# Antibody variants against a toxin from Alphaproteobacteria

The target is a toxin from Alphaproteobacteria: MTIRLSGQAKSDLEEIRTYTVETWGRDQWLVYYRQLVTAFERITGDPDAGRDRSLFVPGMRSVNCQRHVIFYKRLDAADGAAVILRIVHQRRNMPALVYYEDLDGG

The starting antibody Fv, numbered sequentially along each chain: VH: QVQLVQSGAEVKKPGASVKVSCKASGYNFTESSYEWVRQAPRQGLEWMGEIAPLRGLTRLNQKFKDRVTMTRDTSTSTVYMELSSLRSEDTAVYYCARTALTNFDTYWGQGTLVTVSS VL: DIVMTQTPLSLSVTPGQPASISCRSSQSLVSSLGVSYLYWYLHKPGQPPQLLIYEGSNRASGVPDRFSGSGSGTDFTLKISRVEAEDVGVYYCMQDAQYPNTFGGGTKVEIK

All structures and binding effects here are computed, and only experiments could confirm them.

## 1. Heavy-chain F104W

Problem: What happens when F104W enlarges an aromatic side chain in CDR-H3?

Solution: The variant ranks about level with the start, which remains the working design. Heavy-chain Phe104 only grazes target Arg51 and Asn64. Tryptophan rests against Arg51, and heavy-chain Leu101 gains contact with target Met94, but the extra packing brings no clear benefit.

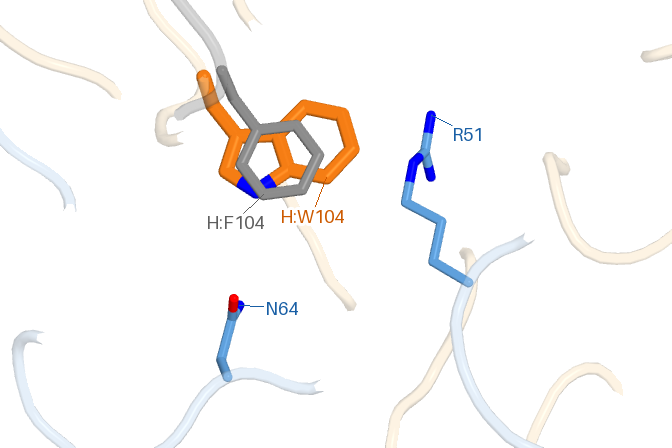
Heavy-chain F104W, with the old side chain in gray, the new one in orange, and target Arg51 and Asn64 in blue. The close-ups each come from a single predicted structure, whose polar contacts are dashed; the text goes by what most predictions agree on, which may be fewer bonds.

## 2. Heavy-chain T30L

Problem: How does T30L, a polar-to-hydrophobic change in CDR-H1, fare?

Solution: It is predicted to bind more tightly and becomes the working design. Both residues merely brush target Phe56, so local contacts do not explain the gain. Elsewhere, heavy-chain Arg59 adds a hydrogen bond to target Ser54, while target Arg51 gains packing from heavy-chain Phe104 and a salt bridge from light-chain Glu55. The benefit may therefore be indirect.

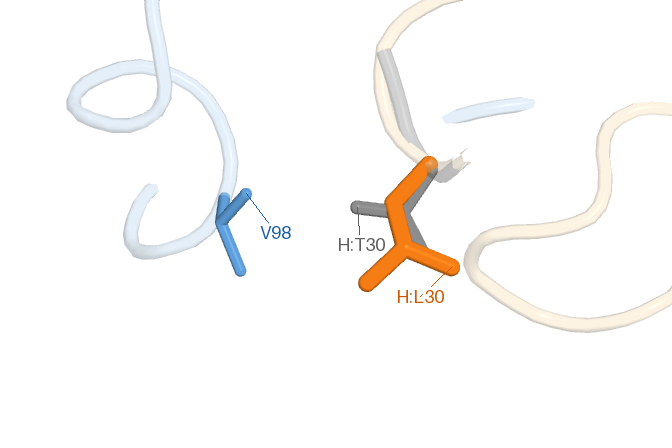
Heavy-chain T30L with target Val98.

## 3. Heavy-chain E31D

Problem: E31D shortens an acidic side chain in CDR-H1. What is the effect?

Solution: The predicted effect is neutral, and heavy-chain Glu31 stays. Glutamate lies against target Met94 and Pro95 and hydrogen-bonds to the backbone of Leu97. Aspartate both packs against Met94 and bonds to its backbone, an exchange that may offset its shorter reach.

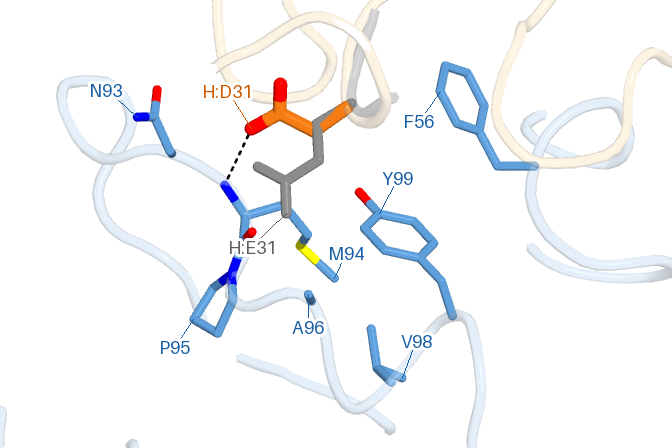
Heavy-chain E31D with target residues including Asn93, Met94 and Pro95.

## 4. Light-chain Y37L

Problem: What follows when Y37L replaces an aromatic ring in CDR-L1 with a branched aliphatic group?

Solution: The change is expected to reduce affinity, so light-chain Tyr37 is retained. Tyrosine packs against target Arg51, whereas leucine finds no lasting contact. The salt bridge from light-chain Glu55 to Arg51 also disappears. Aromatic rings pair well with arginine's flat, charged end, and this one may hold Arg51 in place for other partners.

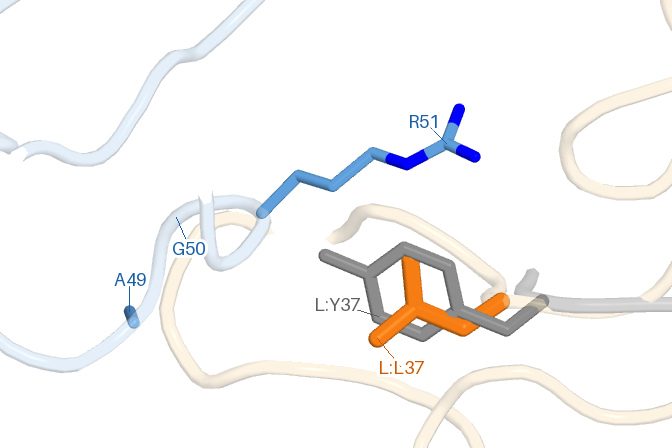
Light-chain Y37L with target Ala49, Gly50 and Arg51.

## 5. Heavy-chain L57W

Problem: L57W puts a large double ring into CDR-H2. Where does this variant rank?

Solution: It ranks lower, leaving the working design unchanged. Heavy-chain Leu57 sits against target Leu55, and tryptophan reaches Pro58 as well. However, heavy-chain Arg55 loses its own contact with target Pro58, while light-chain Glu55 gains a hydrogen bond to target Asn64. Tryptophan's bulk may cost more than these new contacts return.

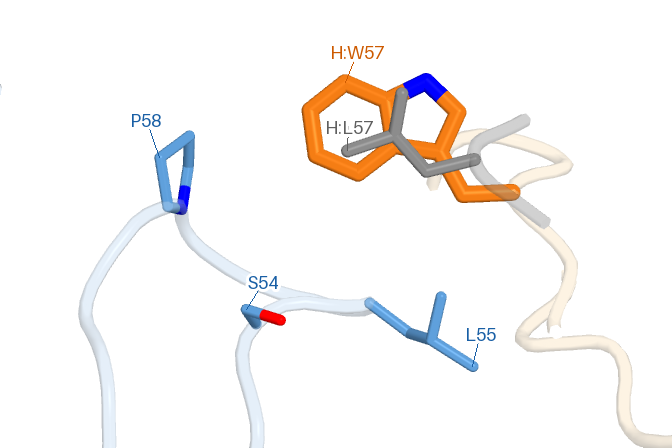
Heavy-chain L57W with target Ser54, Leu55 and Pro58.

## 6. Heavy-chain L101I

Problem: What does moving a side-chain branch in CDR-H3 with L101I do?

Solution: Predicted binding hardly moves, and heavy-chain Leu101 is kept. Both isomers hydrogen-bond through their backbone to target Arg53 and nestle against Arg53, Phe56 and Phe71. Isoleucine misses target Leu97, but its similar size and hydrophobicity apparently preserve what matters.

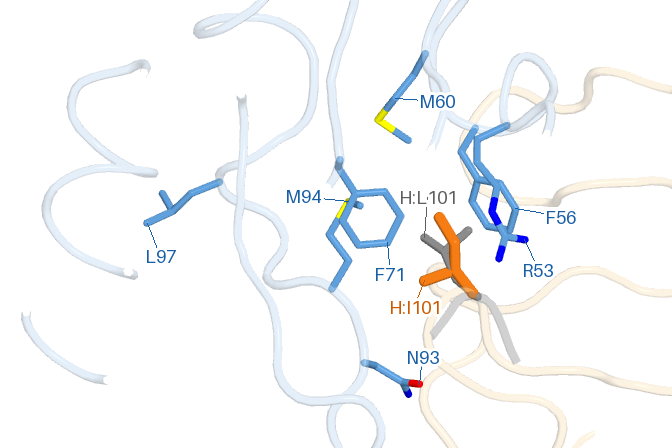
Heavy-chain L101I with target residues including Arg53, Phe56, Phe71 and Leu97.

## 7. Heavy-chain L57K

Problem: How does the design respond when L57K adds a positive charge to CDR-H2?

Solution: The variant is predicted to bind more weakly and is set aside. Like leucine, lysine contacts target Leu55, but heavy-chain Arg55 loses its hydrogen bond to the backbone of target Phe56. A charged group probably suits this hydrophobic spot poorly and may disturb the nearby arginine.

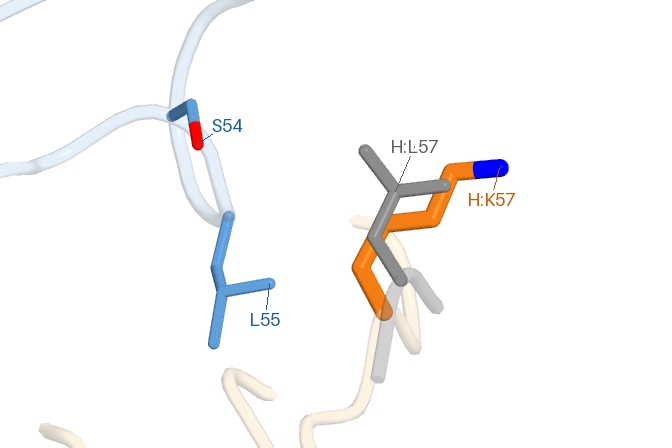
Heavy-chain L57K with target Ser54 and Leu55.

## 8. Heavy-chain N103S

Problem: N103S trades an amide for a small hydroxyl in CDR-H3. How does it compare?

Solution: The ranking is about the same, and heavy-chain Asn103 remains. Asparagine packs against target Gln90 and hydrogen-bonds to its backbone, while serine scarcely reaches it. A new bond from light-chain Tyr37 to the backbone of target Ala49 may compensate, or the lost contacts may contribute little.

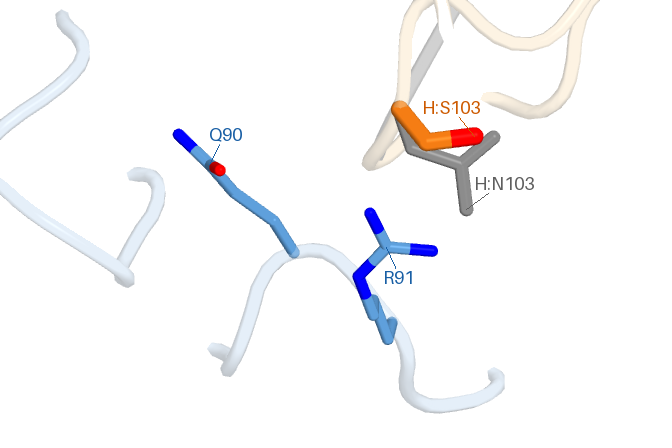
Heavy-chain N103S with target Gln90 and Arg91.

## 9. Heavy-chain E31P

Problem: What results when E31P replaces a flexible acid in CDR-H1 with a rigid ring?

Solution: The change is expected neither to help nor to hurt, and it is not adopted. Proline keeps glutamate's contact with target Pro95 but gives up Met94 and the bond to the Leu97 backbone. Heavy-chain Leu101 also loses touch with target Leu97. These contacts seem dispensable, unless a stiffer loop makes up for them.

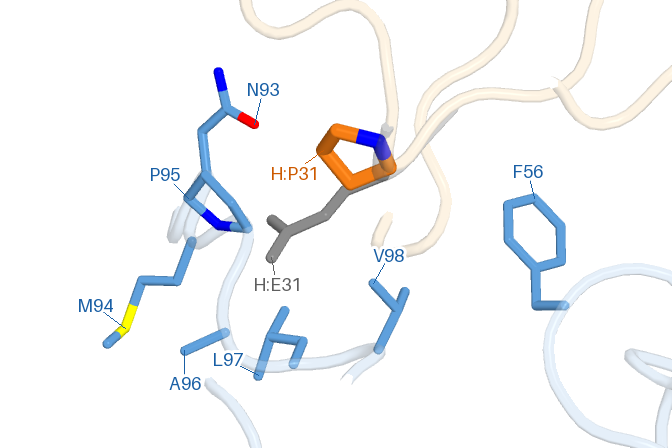
Heavy-chain E31P with target residues including Met94, Pro95 and Leu97.

## 10. Light-chain S31D

Problem: S31D introduces a negative charge into CDR-L1. What is the outcome?

Solution: The predicted effect is positive, and S31D joins the working design. Serine only skims target Ala49, whereas aspartate hydrogen-bonds to the backbone of target Gly50. Light-chain Tyr37 also gains bonds to the backbones of target Gly50 and Arg51. A carboxylate is a good acceptor for a backbone NH, and it plausibly settles CDR-L1 against this target loop. Heavy-chain Arg55 loses contact with target Pro58, but the balance is favorable.

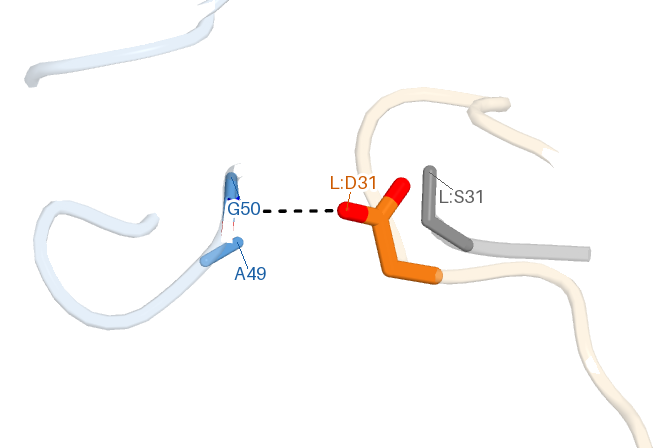
Light-chain S31D with target Ala49 and Gly50.

## 11. Heavy-chain L54H

Problem: How does L54H, which places a polar ring in CDR-H2, perform?

Solution: It ranks alongside the working design, which keeps heavy-chain Leu54. Leucine covers target Phe56 and Val98, and histidine covers only Phe56, suggesting that Val98 is secondary. Two hydrogen-bond shifts at the target backbone may cancel: heavy-chain Glu31 gains one to Leu97, while heavy-chain Thr102 loses one to Arg92.

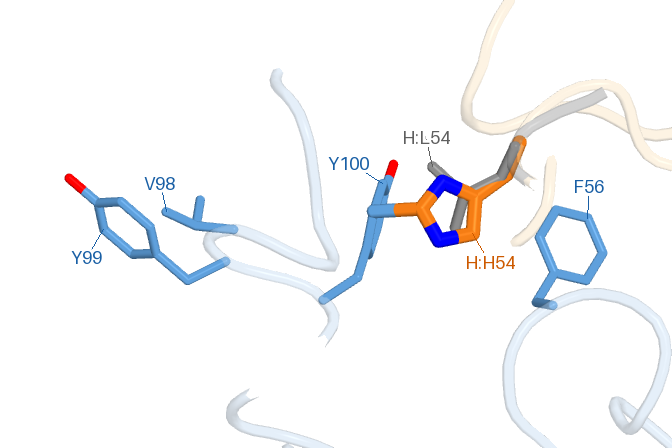
Heavy-chain L54H with target Phe56, Val98, Tyr99 and Tyr100.

## 12. Light-chain Y39A

Problem: What happens when Y39A exchanges a CDR-L1 tyrosine for alanine?

Solution: Expected affinity is essentially unchanged, and light-chain Tyr39 stays. Its hydrogen bond to target Arg51 vanishes, and alanine makes no stable contact. Light-chain Glu55 now packs against Arg51, whose remaining partners may cover the loss.

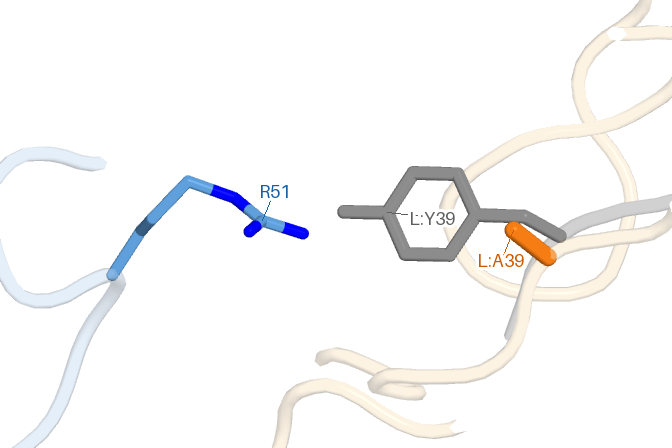
Light-chain Y39A with target Arg51.

## 13. Heavy-chain T102M

Problem: T102M gives CDR-H3 a longer, nonpolar side chain. Where does it rank?

Solution: It ranks about the same, so heavy-chain Thr102 is retained. Threonine contacts target Phe71, Val88 and Met94 and hydrogen-bonds to the backbone of Arg92. Methionine extends the packing to target Val69 and Gln90 but lacks that bond, and heavy-chain Asn28 loses its bond and packing with target Asn93. Broader packing appears to balance the polar losses.

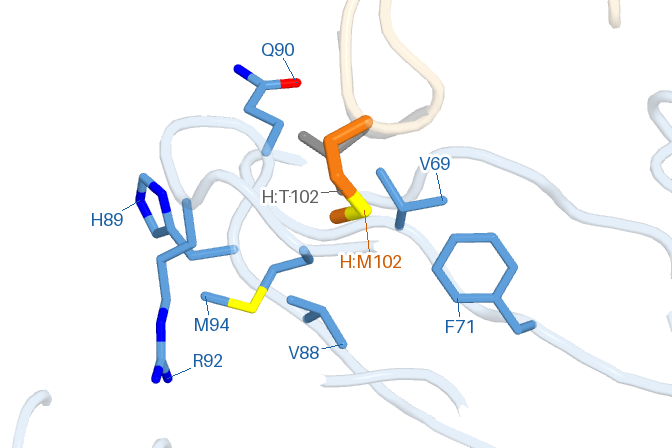
Heavy-chain T102M with target residues including Val69, Phe71, Val88 and Arg92.

## 14. Light-chain S36T

Problem: What comes of adding a methyl group to CDR-L1 through S36T?

Solution: The change is expected to enhance affinity and is carried forward. Serine has no persistent target contact, and threonine only just meets target Arg51. Light-chain Leu33 gains packing against target Ile43, while heavy-chain Asn28 loses its hydrogen bond to target Asn93. Direct contacts explain little, though threonine's branched side chain may steady the loop.

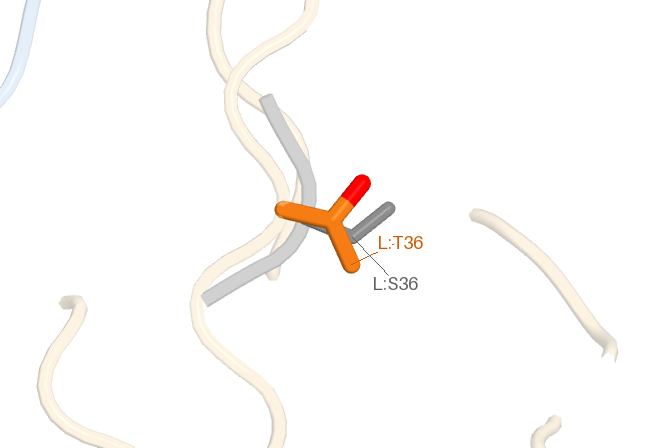
Light-chain S36T, with no target residue near enough to be drawn.

## 15. Heavy-chain L57F

Problem: How does a single aromatic ring in CDR-H2, introduced by L57F, fare?

Solution: The predicted effect is negligible, and heavy-chain Leu57 remains. Phenylalanine keeps the contact with target Leu55 and adds Pro58, with no losses elsewhere. Since tryptophan and lysine both rank lower, this position seems to prefer an uncharged, hydrophobic side chain of moderate size.

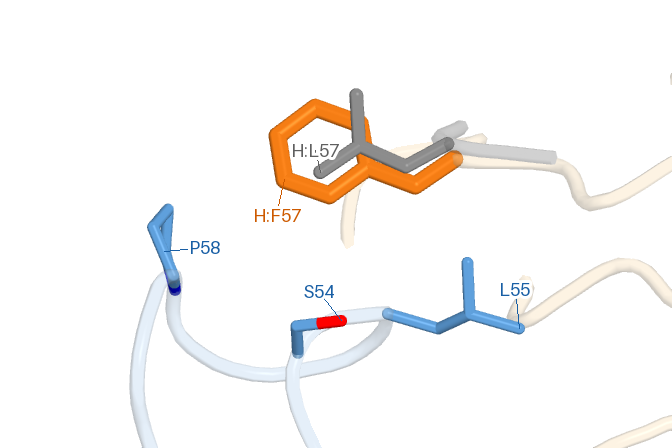
Heavy-chain L57F with target Ser54, Leu55 and Pro58.

## 16. Heavy-chain L30F

Problem: L30F enlarges a hydrophobic residue in CDR-H1. What is the result?

Solution: The variant is predicted to bind about as tightly as the working design, which keeps heavy-chain Leu30. Either residue makes only glancing contact with target Phe56, and heavy-chain Glu31 loses its packing against target Pro95. The ring appears to add nothing useful.

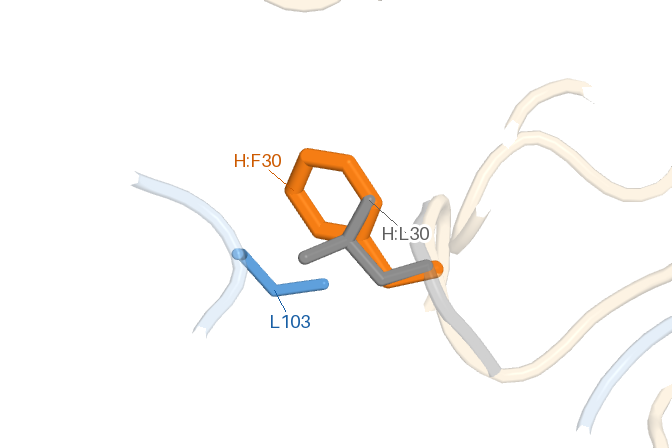
Heavy-chain L30F with target Leu103.

## What this target wants from a binder

The best design combines heavy-chain T30L with light-chain S31D and S36T. It ranks far higher than the start, and its interface is predicted with confidence.

Its sequence is: VH: QVQLVQSGAEVKKPGASVKVSCKASGYNFLESSYEWVRQAPRQGLEWMGEIAPLRGLTRLNQKFKDRVTMTRDTSTSTVYMELSSLRSEDTAVYYCARTALTNFDTYWGQGTLVTVSS VL: DIVMTQTPLSLSVTPGQPASISCRSSQSLVDSLGVTYLYWYLHKPGQPPQLLIYEGSNRASGVPDRFSGSGSGTDFTLKISRVEAEDVGVYYCMQDAQYPNTFGGGTKVEIK

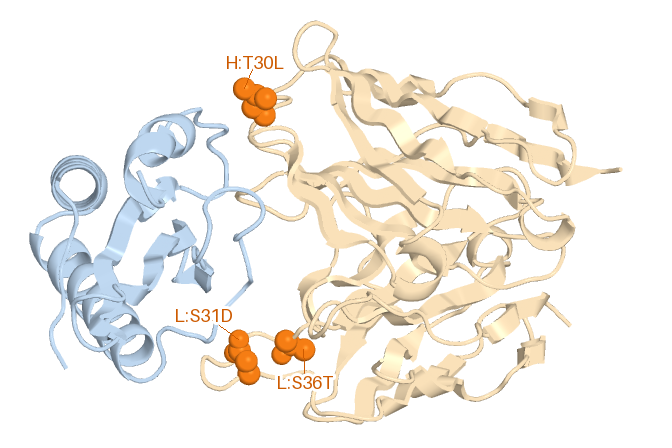
The whole final complex, with the target in pale blue, the binder in pale orange, and side chains that differ from the start as orange spheres.

On the light chain, the predictions favor aromatic and acidic partners around target Arg51. Light-chain Tyr37 packs against it, while light-chain Glu55 and Asp96 form salt bridges. The hydrogen bond from light-chain Tyr39 seems optional. Nearby, light-chain Asp31 bonds to the backbone of target Gly50, and light-chain Leu33 covers target Arg42, Ile43, Ala49 and Val63.

On the heavy chain, the predictions favor hydrophobic packing edged by polar bonds. Heavy-chain Leu57 meets target Leu55, heavy-chain Leu101 lies against target Phe56 and Phe71, and heavy-chain Thr102 contacts target Phe71 and Val88. Phenylalanine, isoleucine and methionine, respectively, are tolerated at these positions without gain. Heavy-chain Arg55 bonds to the backbone of target Phe56, and heavy-chain Arg59 pairs with target Asp52, though no variant tests either arginine.

At the margins, the predictions favor leucine or phenylalanine at heavy-chain position 30 and threonine at light-chain position 36, probably through indirect effects. They argue against replacing light-chain Tyr37 with leucine, and against tryptophan's bulk or lysine's charge at heavy-chain position 57.